How does a binder grip a surface where greasy side chains sit among charges and exposed backbone? Covering hydrophobic groups is usually rewarding, but any polar group buried along the way loses its water and needs a new partner. That is the problem posed by this site on an aspartyl protease from an Acidobacteriota bacterium, and our binder is a nanobody.

Here is the target: MGLFKSKLAVWNPASPARVEELELLVDTGASYSWFLRQRIEALGIRPTGRMQFRTIDGRVLEREVAPVFVRSDGHVGGDTIVVAESGDAEVLGAHTVESLGLAADPVQKKLIPTVGMALTGMIKD

And here is the starting nanobody: QVQLVESGGGLVQAGGSLKVSCAASGRTVSDLVTAWFRQAPGKEREFVSGIYRVGVTHYADSVKGRFTISRDNTKNTVSLQMDSLKPEDTAVYYCAAVRSSYDGYQVYNDFDYWGQGTQVTVSS

A model of the two together, with the target as the first chain:
Amino acid sequence: MGLFKSKLAVWNPASPARVEELELLVDTGASYSWFLRQRIEALGIRPTGRMQFRTIDGRVLEREVAPVFVRSDGHVGGDTIVVAESGDAEVLGAHTVESLGLAADPVQKKLIPTVGMALTGMIKD
Amino acid sequence: QVQLVESGGGLVQAGGSLKVSCAASGRTVSDLVTAWFRQAPGKEREFVSGIYRVGVTHYADSVKGRFTISRDNTKNTVSLQMDSLKPEDTAVYYCAAVRSSYDGYQVYNDFDYWGQGTQVTVSS
Repeated sequence: MGLFKSKLAVWNPASPARVEELELLVDTGASYSWFLRQRIEALGIRPTGRMQFRTIDGRVLEREVAPVFVRSDGHVGGDTIVVAESGDAEVLGAHTVESLGLAADPVQKKLIPTVGMALTGMIKD
Repeated sequence: QVQLVESGGGLVQAGGSLKVSCAASGRTVSDLVTAWFRQAPGKEREFVSGIYRVGVTHYADSVKGRFTISRDNTKNTVSLQMDSLKPEDTAVYYCAAVRSSYDGYQVYNDFDYWGQGTQVTVSS
């Protein structure tokens, strides 16, 4: 049902020559993408902040966040992602998918381009 | 308009095993964040176990290593296998669900859908 993996190229904005290829579960019910710390460290990306999350057991956990650039099927985007620790899932979340100009298509099980709507451009048509 | 119906509760001796199941309708279980809670007489309802849409599981410390949560998309159910049961596990077990995991603070306080519960009794 609904869940699928998608390939994603990821790199450090400050050091773009090294690109890592990832395959992540797409879950646009999650706002943020979660990438394991070892991947973030391998790319030389430094965390830039922290966020708090409440898990379904009611506990609060804190995670670092980091900037990444991403590419999928020729679409390029950028996002702040959550640095996942051991035991966390890696997921491609809604913010990152939107940054690529894409949407999840659960029927085709892939990311597909979206059409944006300009607030001022529709009258010219 | 998700409906949740628990089943599988009963009486079991300490050290025994029992499986409770939660049948969902109105939505596929893999689109839901689902959890089991329990409430013993005179106590507050407490989290037991949960499973996110992507399959990550969580367990309360008191049940970790003894209980296993799982989903069956074919039957549209979420189940809790309870092994090495103790009298302290005696409670009404409730299935709960929420459609999305927008952020963590809504999940634990704002499960949208609840079942009516199933009684589990563990005798000495």

All the structures and binding outcomes we will see come from computation, and none has been measured. Residues are numbered sequentially along each chain, without an antibody numbering scheme. Each step mutates the parent sequence, meaning the best design so far.

At the outset, the binder's Val33, Phe47, Tyr52, His58 and Val107 gather around Ile56, in a target loop. The binder's Arg53 forms a salt bridge with the target's Asp27.

## Step 1: Position 104

We begin in CDR3 with G104W, which comes out ahead in the prediction. The glycine has no lasting contact with the target, whereas tryptophan lies against the target's Trp34, Asp88, Ala89 and Val91. Its broad ring probably covers hydrophobic surface that was going unused. Elsewhere, the binder's Arg53 and His58 gain hydrogen bonds. Trp104 joins the parent sequence.

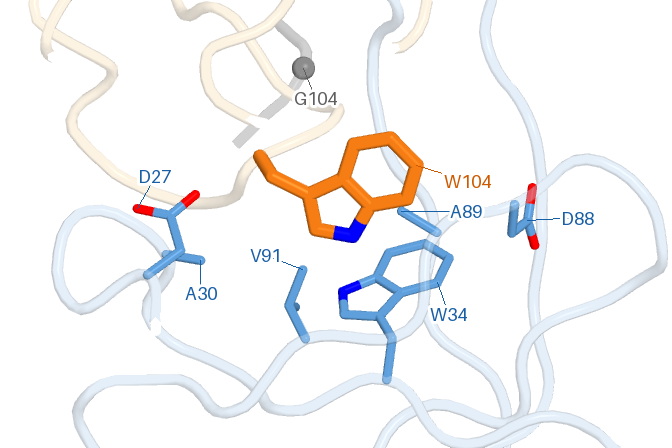
G104W near the target's Trp34, Asp88, Ala89 and Val91, with the old binder overlaid on the new pose, the old residue gray, the new one orange and target residues blue. Here and below, any dashes link polar atoms that lie close in one sampled model; the text follows the consensus of the predictions, so the two can differ.

## Step 2: Position 111

With F111W, also in CDR3, predicted binding is essentially unchanged. Either ring rests against the target's Ile56, so the larger one finds no new partner. We keep phenylalanine.

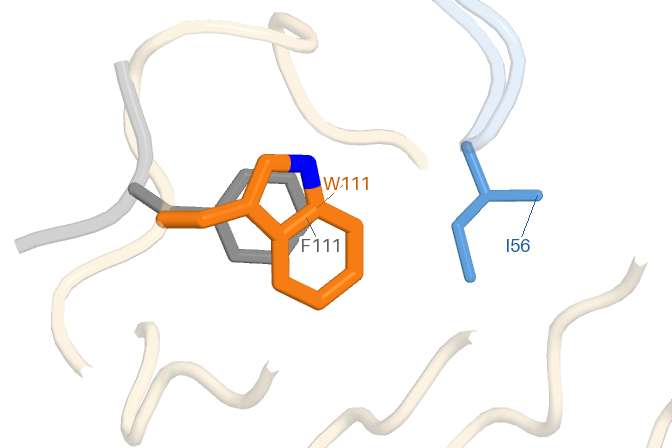
F111W beside the target's Ile56.

## Step 3: Positions 56 and 107

V56A in CDR2 and V107A in CDR3 together come out behind in the prediction. The binder's position 56 loses its faint touch on the target's Ala89. Position 107 keeps its backbone hydrogen bond with the target's Arg54, but now leans on that residue instead of Ile56. Reduced hydrophobic packing may be the cost, though we cannot divide it between the mutations. Both valines stay.

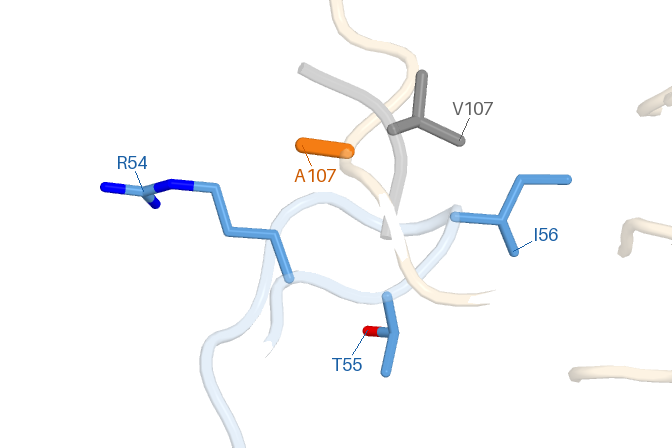
V107A with the target's Arg54, Thr55 and Ile56.

## Step 4: Position 50

G50V, in CDR2, falls far behind in the prediction. The glycine just grazes the target's Ile56, and with valine the complex cannot be placed reliably. There may be no room for a branched side chain here, but we have no contacts to confirm that. Glycine remains.

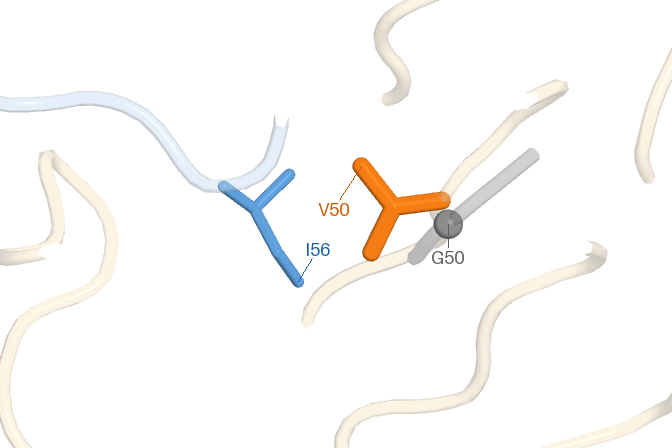
G50V near the target's Ile56.

## Step 5: Position 105

Back in CDR3, Y105K greatly improves predicted binding. Tyrosine packs against the target's Trp34, Thr55 and Leu61. Lysine keeps Trp34 and Thr55 and adds a salt bridge to the target's Asp88. Its hydrocarbon stem and charged tip seem to suit this mixed patch, despite the like charge of the target's Arg63 nearby. The binder's Tyr102 and Gln106 also gain hydrogen bonds to target backbone. Lys105 is carried forward.

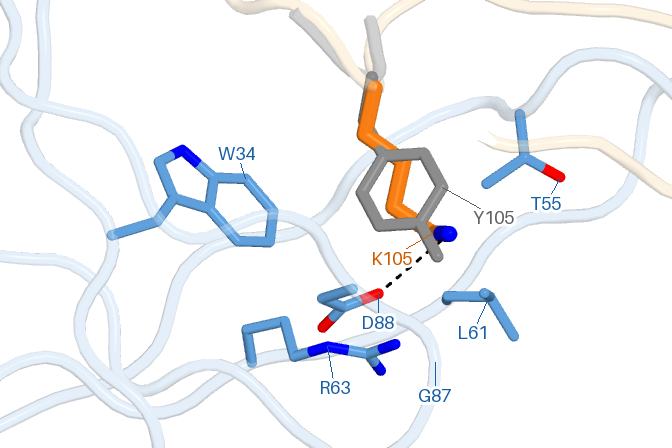
Y105K among the target's Trp34, Thr55, Leu61, Arg63 and Asp88.

## Step 6: Position 56

Predicted binding is reduced by V56F. The ring extends this CDR2 residue's reach from the target's Ala89 to Asp88 as well. Meanwhile, the binder's Val54 leaves Ala89, and its Tyr102 loses a backbone hydrogen bond with the target's Ala30. The added bulk may be unsettling other contacts, so we retain valine.

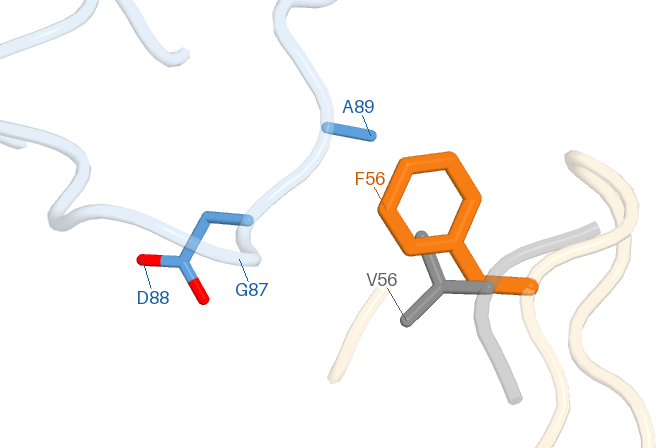
V56F beside the target's Gly87, Asp88 and Ala89.

## Step 7: Position 103

D103F, in CDR3, comes out far behind in the prediction. The aspartate hydrogen-bonds to the backbone of the target's Ser31 and Tyr32 while resting against Phe53. Phenylalanine cannot make those side-chain bonds, a plausible reason why no trustworthy binding arrangement emerges. The parent sequence stands.

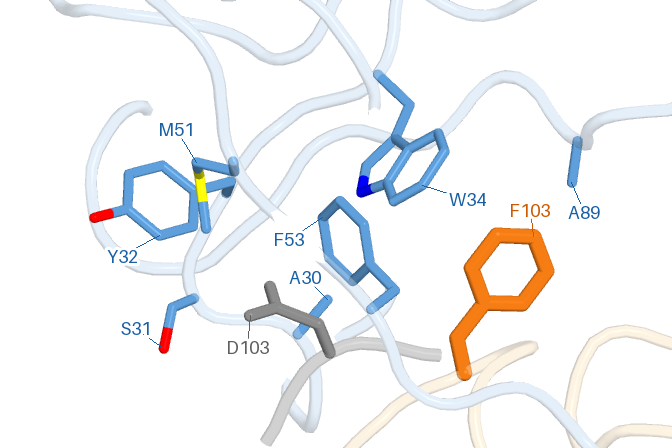
D103F overlaid on the parent sequence's pose, near the target's Ser31, Tyr32, Trp34 and Phe53.

## Step 8: Position 103

With D103L, predicted binding is sharply reduced, and the binder's placement is again uncertain. Leucine is much closer to aspartate in shape, yet offers nothing polar to the backbone of the target's Ser31 and Tyr32. That suggests size alone is not the issue. Aspartate stays.

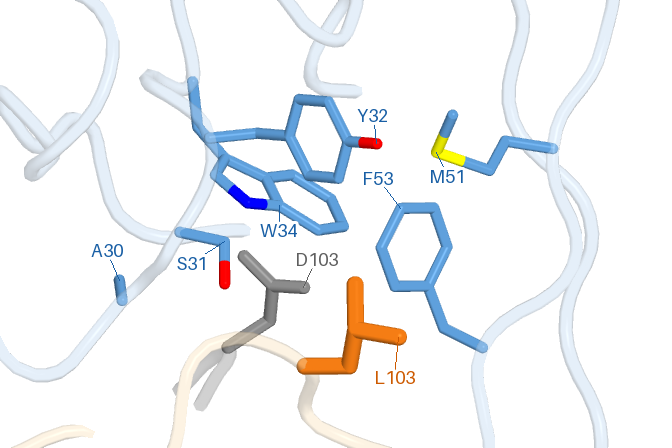
D103L near the target's Ser31, Tyr32 and Phe53.

## Step 9: Position 105

K105W leaves the design far behind in the prediction. Tryptophan touches the target's Trp34, Phe53 and Asp88, but the salt bridge is gone, and the binder's Tyr102 and Asp103 each lose a hydrogen bond to target backbone. Both aromatics tried here trail lysine, which points to the value of a flexible, positive side chain. We keep Lys105.

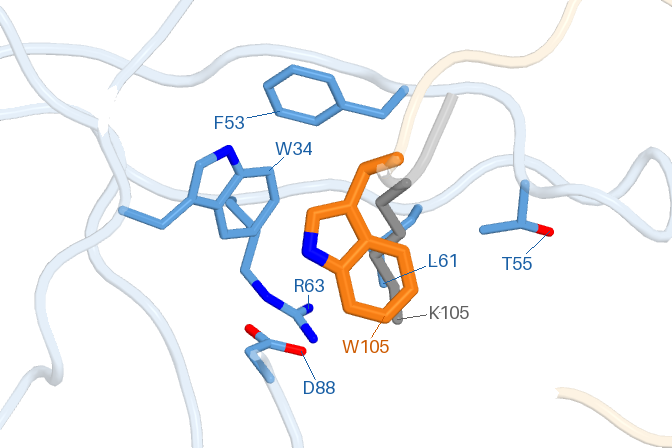
K105W among the target's Trp34, Phe53, Arg63 and Asp88.

## Step 10: Position 107

V107I reduces predicted binding. Isoleucine still meets the target's Thr55 and Ile56 and pairs backbone to backbone with Arg54. However, another hydrogen bond to Arg54 disappears, as does the packing of the binder's Tyr102 against the target's Ser31. The extra carbon may nudge CDR3 out of position, and valine is retained.

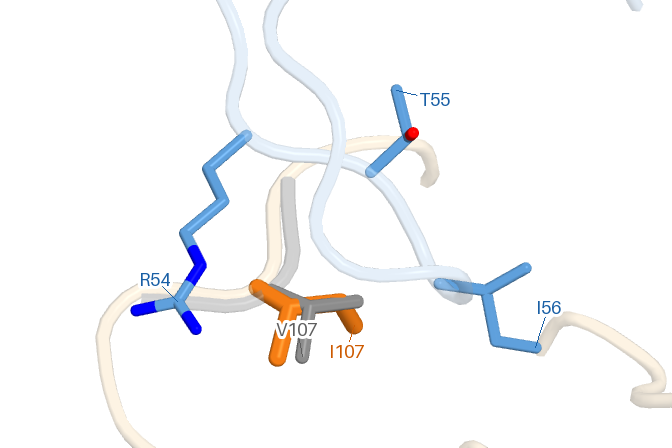
V107I with the target's Arg54, Thr55 and Ile56.

## Step 11: Position 103

D103S lands far behind in the prediction. Serine only brushes the target's Ala30, giving up aspartate's hydrogen bonds to Ser31 and Tyr32 and its contact with Phe53. The binder's Tyr102 and Val107 lose hydrogen bonds too. Polarity apparently needs enough reach to be useful here. The parent sequence is unaltered.

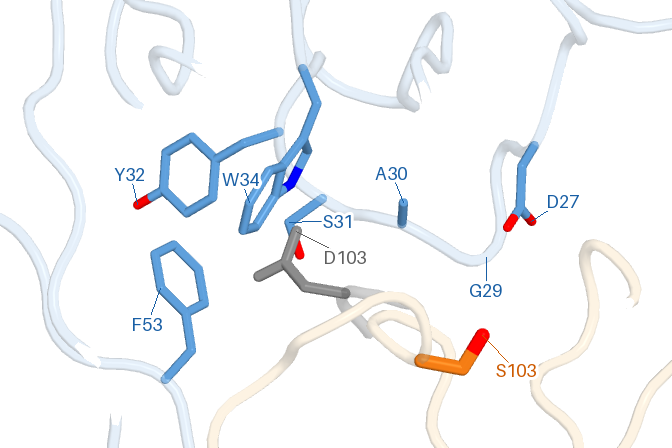
D103S near the target's Ala30, Ser31, Tyr32 and Phe53.

## Step 12: Positions 52 and 102

When Y52W in CDR2 is paired with Y102G in CDR3, predicted binding is greatly reduced. In the parent sequence, Tyr52 packs against the target's Ile56 and hydrogen-bonds to its backbone, while Tyr102 bonds with the target's Ala30 and Ser31. The variant gives no dependable structure of the complex. Crowding at 52 or a slacker loop at 102 could be responsible, and neither mutation is kept.

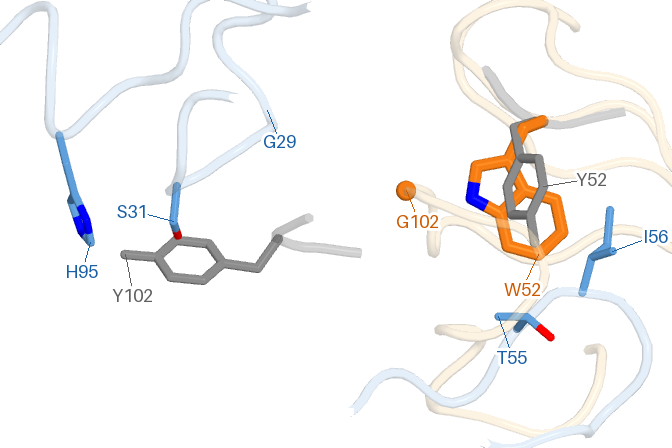
Y52W and Y102G overlaid on the parent sequence's pose, near the target's Ser31, Thr55 and Ile56.

## Step 13: Positions 102 and 103

Y102K and D103N together improve predicted binding. The backbone pairing of the binder's position 102 shifts from the target's Ala30 and Ser31 to Ser31 and Tyr32, and lysine packs against Tyr32. Asparagine trades aspartate's contacts for a hydrogen bond and packing with the target's Trp34. CDR3 seems to settle into a different alignment, though neither mutation can take the credit alone. Both enter the parent sequence.

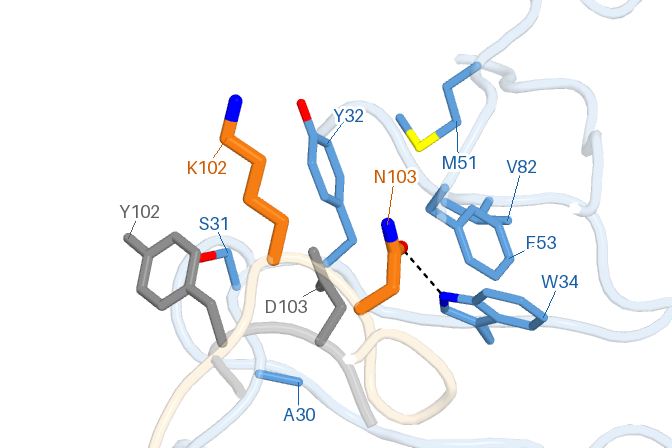
Y102K and D103N with the target's Ala30, Ser31, Tyr32 and Trp34.

## Step 14: Position 28

T28A, in CDR1, leaves predicted binding about level. Threonine makes only glancing contact with the target's Met1, and alanine has no consistent partner, so little seems to be at stake. Threonine stays.

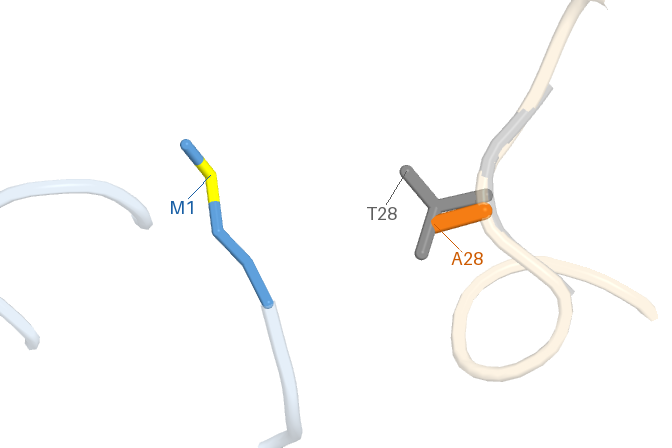
T28A near the target's Met1.

## Step 15: Positions 53 and 103

R53K in CDR2, combined with N103D, comes out far behind in the prediction. Lysine preserves the salt bridge to the target's Asp27, but loses arginine's packing on Asp27 and Gly29 and its hydrogen bond to the Gly29 backbone. Aspartate leaves the target's Trp34 and returns to the Ser31 and Tyr32 backbone. Either change could explain the drop, and we keep neither.

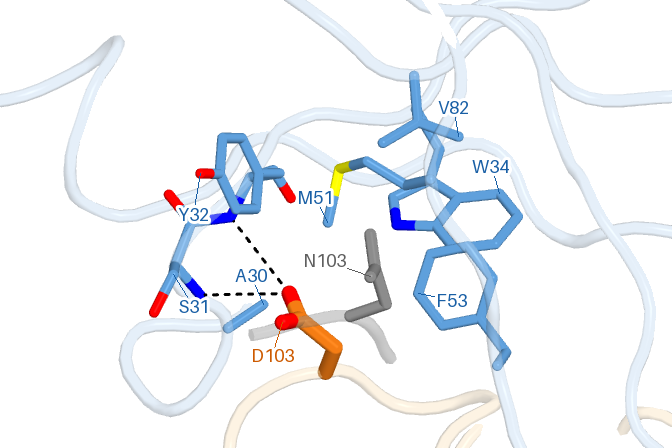
N103D near the target's Ser31, Tyr32 and Trp34.

## What this target wants

The best design carries Y102K, D103N, G104W and Y105K, and comes out far ahead of the start in a confidently predicted complex.

Its sequence is: QVQLVESGGGLVQAGGSLKVSCAASGRTVSDLVTAWFRQAPGKEREFVSGIYRVGVTHYADSVKGRFTISRDNTKNTVSLQMDSLKPEDTAVYYCAAVRSSKNWKQVYNDFDYWGQGTQVTVSS

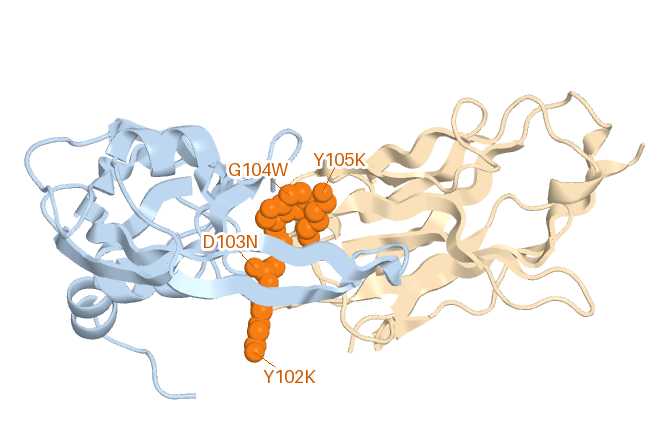
The whole final complex, with the target pale blue, the binder pale orange and the side chains that differ from the start as orange spheres.

The predictions favor a CDR3 that lays its backbone along the target, with the binder's positions 101 and 102 bonding to the Gly29 to Tyr32 loop and Val107 to Arg54. Between them, they favor a large aromatic at 104, covering the target's Trp34, Ala89 and Val91, and lysine at 105, reaching Asp88. Position 103 does best with a medium-sized hydrogen-bonding side chain: aspartate beside Tyr102 or, better, asparagine together with Lys102.

The favored design also keeps the cluster around the target's Ile56, including the binder's Val33, Phe47, Tyr52 and His58, and keeps Arg53 against the target's Asp27 and Gly29, although these residues were not tested singly.

The predictions discourage hydrophobic or very short side chains at the binder's position 103, aromatics at 105, and added bulk at 50, 56 and 107. In these models, a larger side chain pays where it finds open surface and leaves the neighboring hydrogen bonds intact.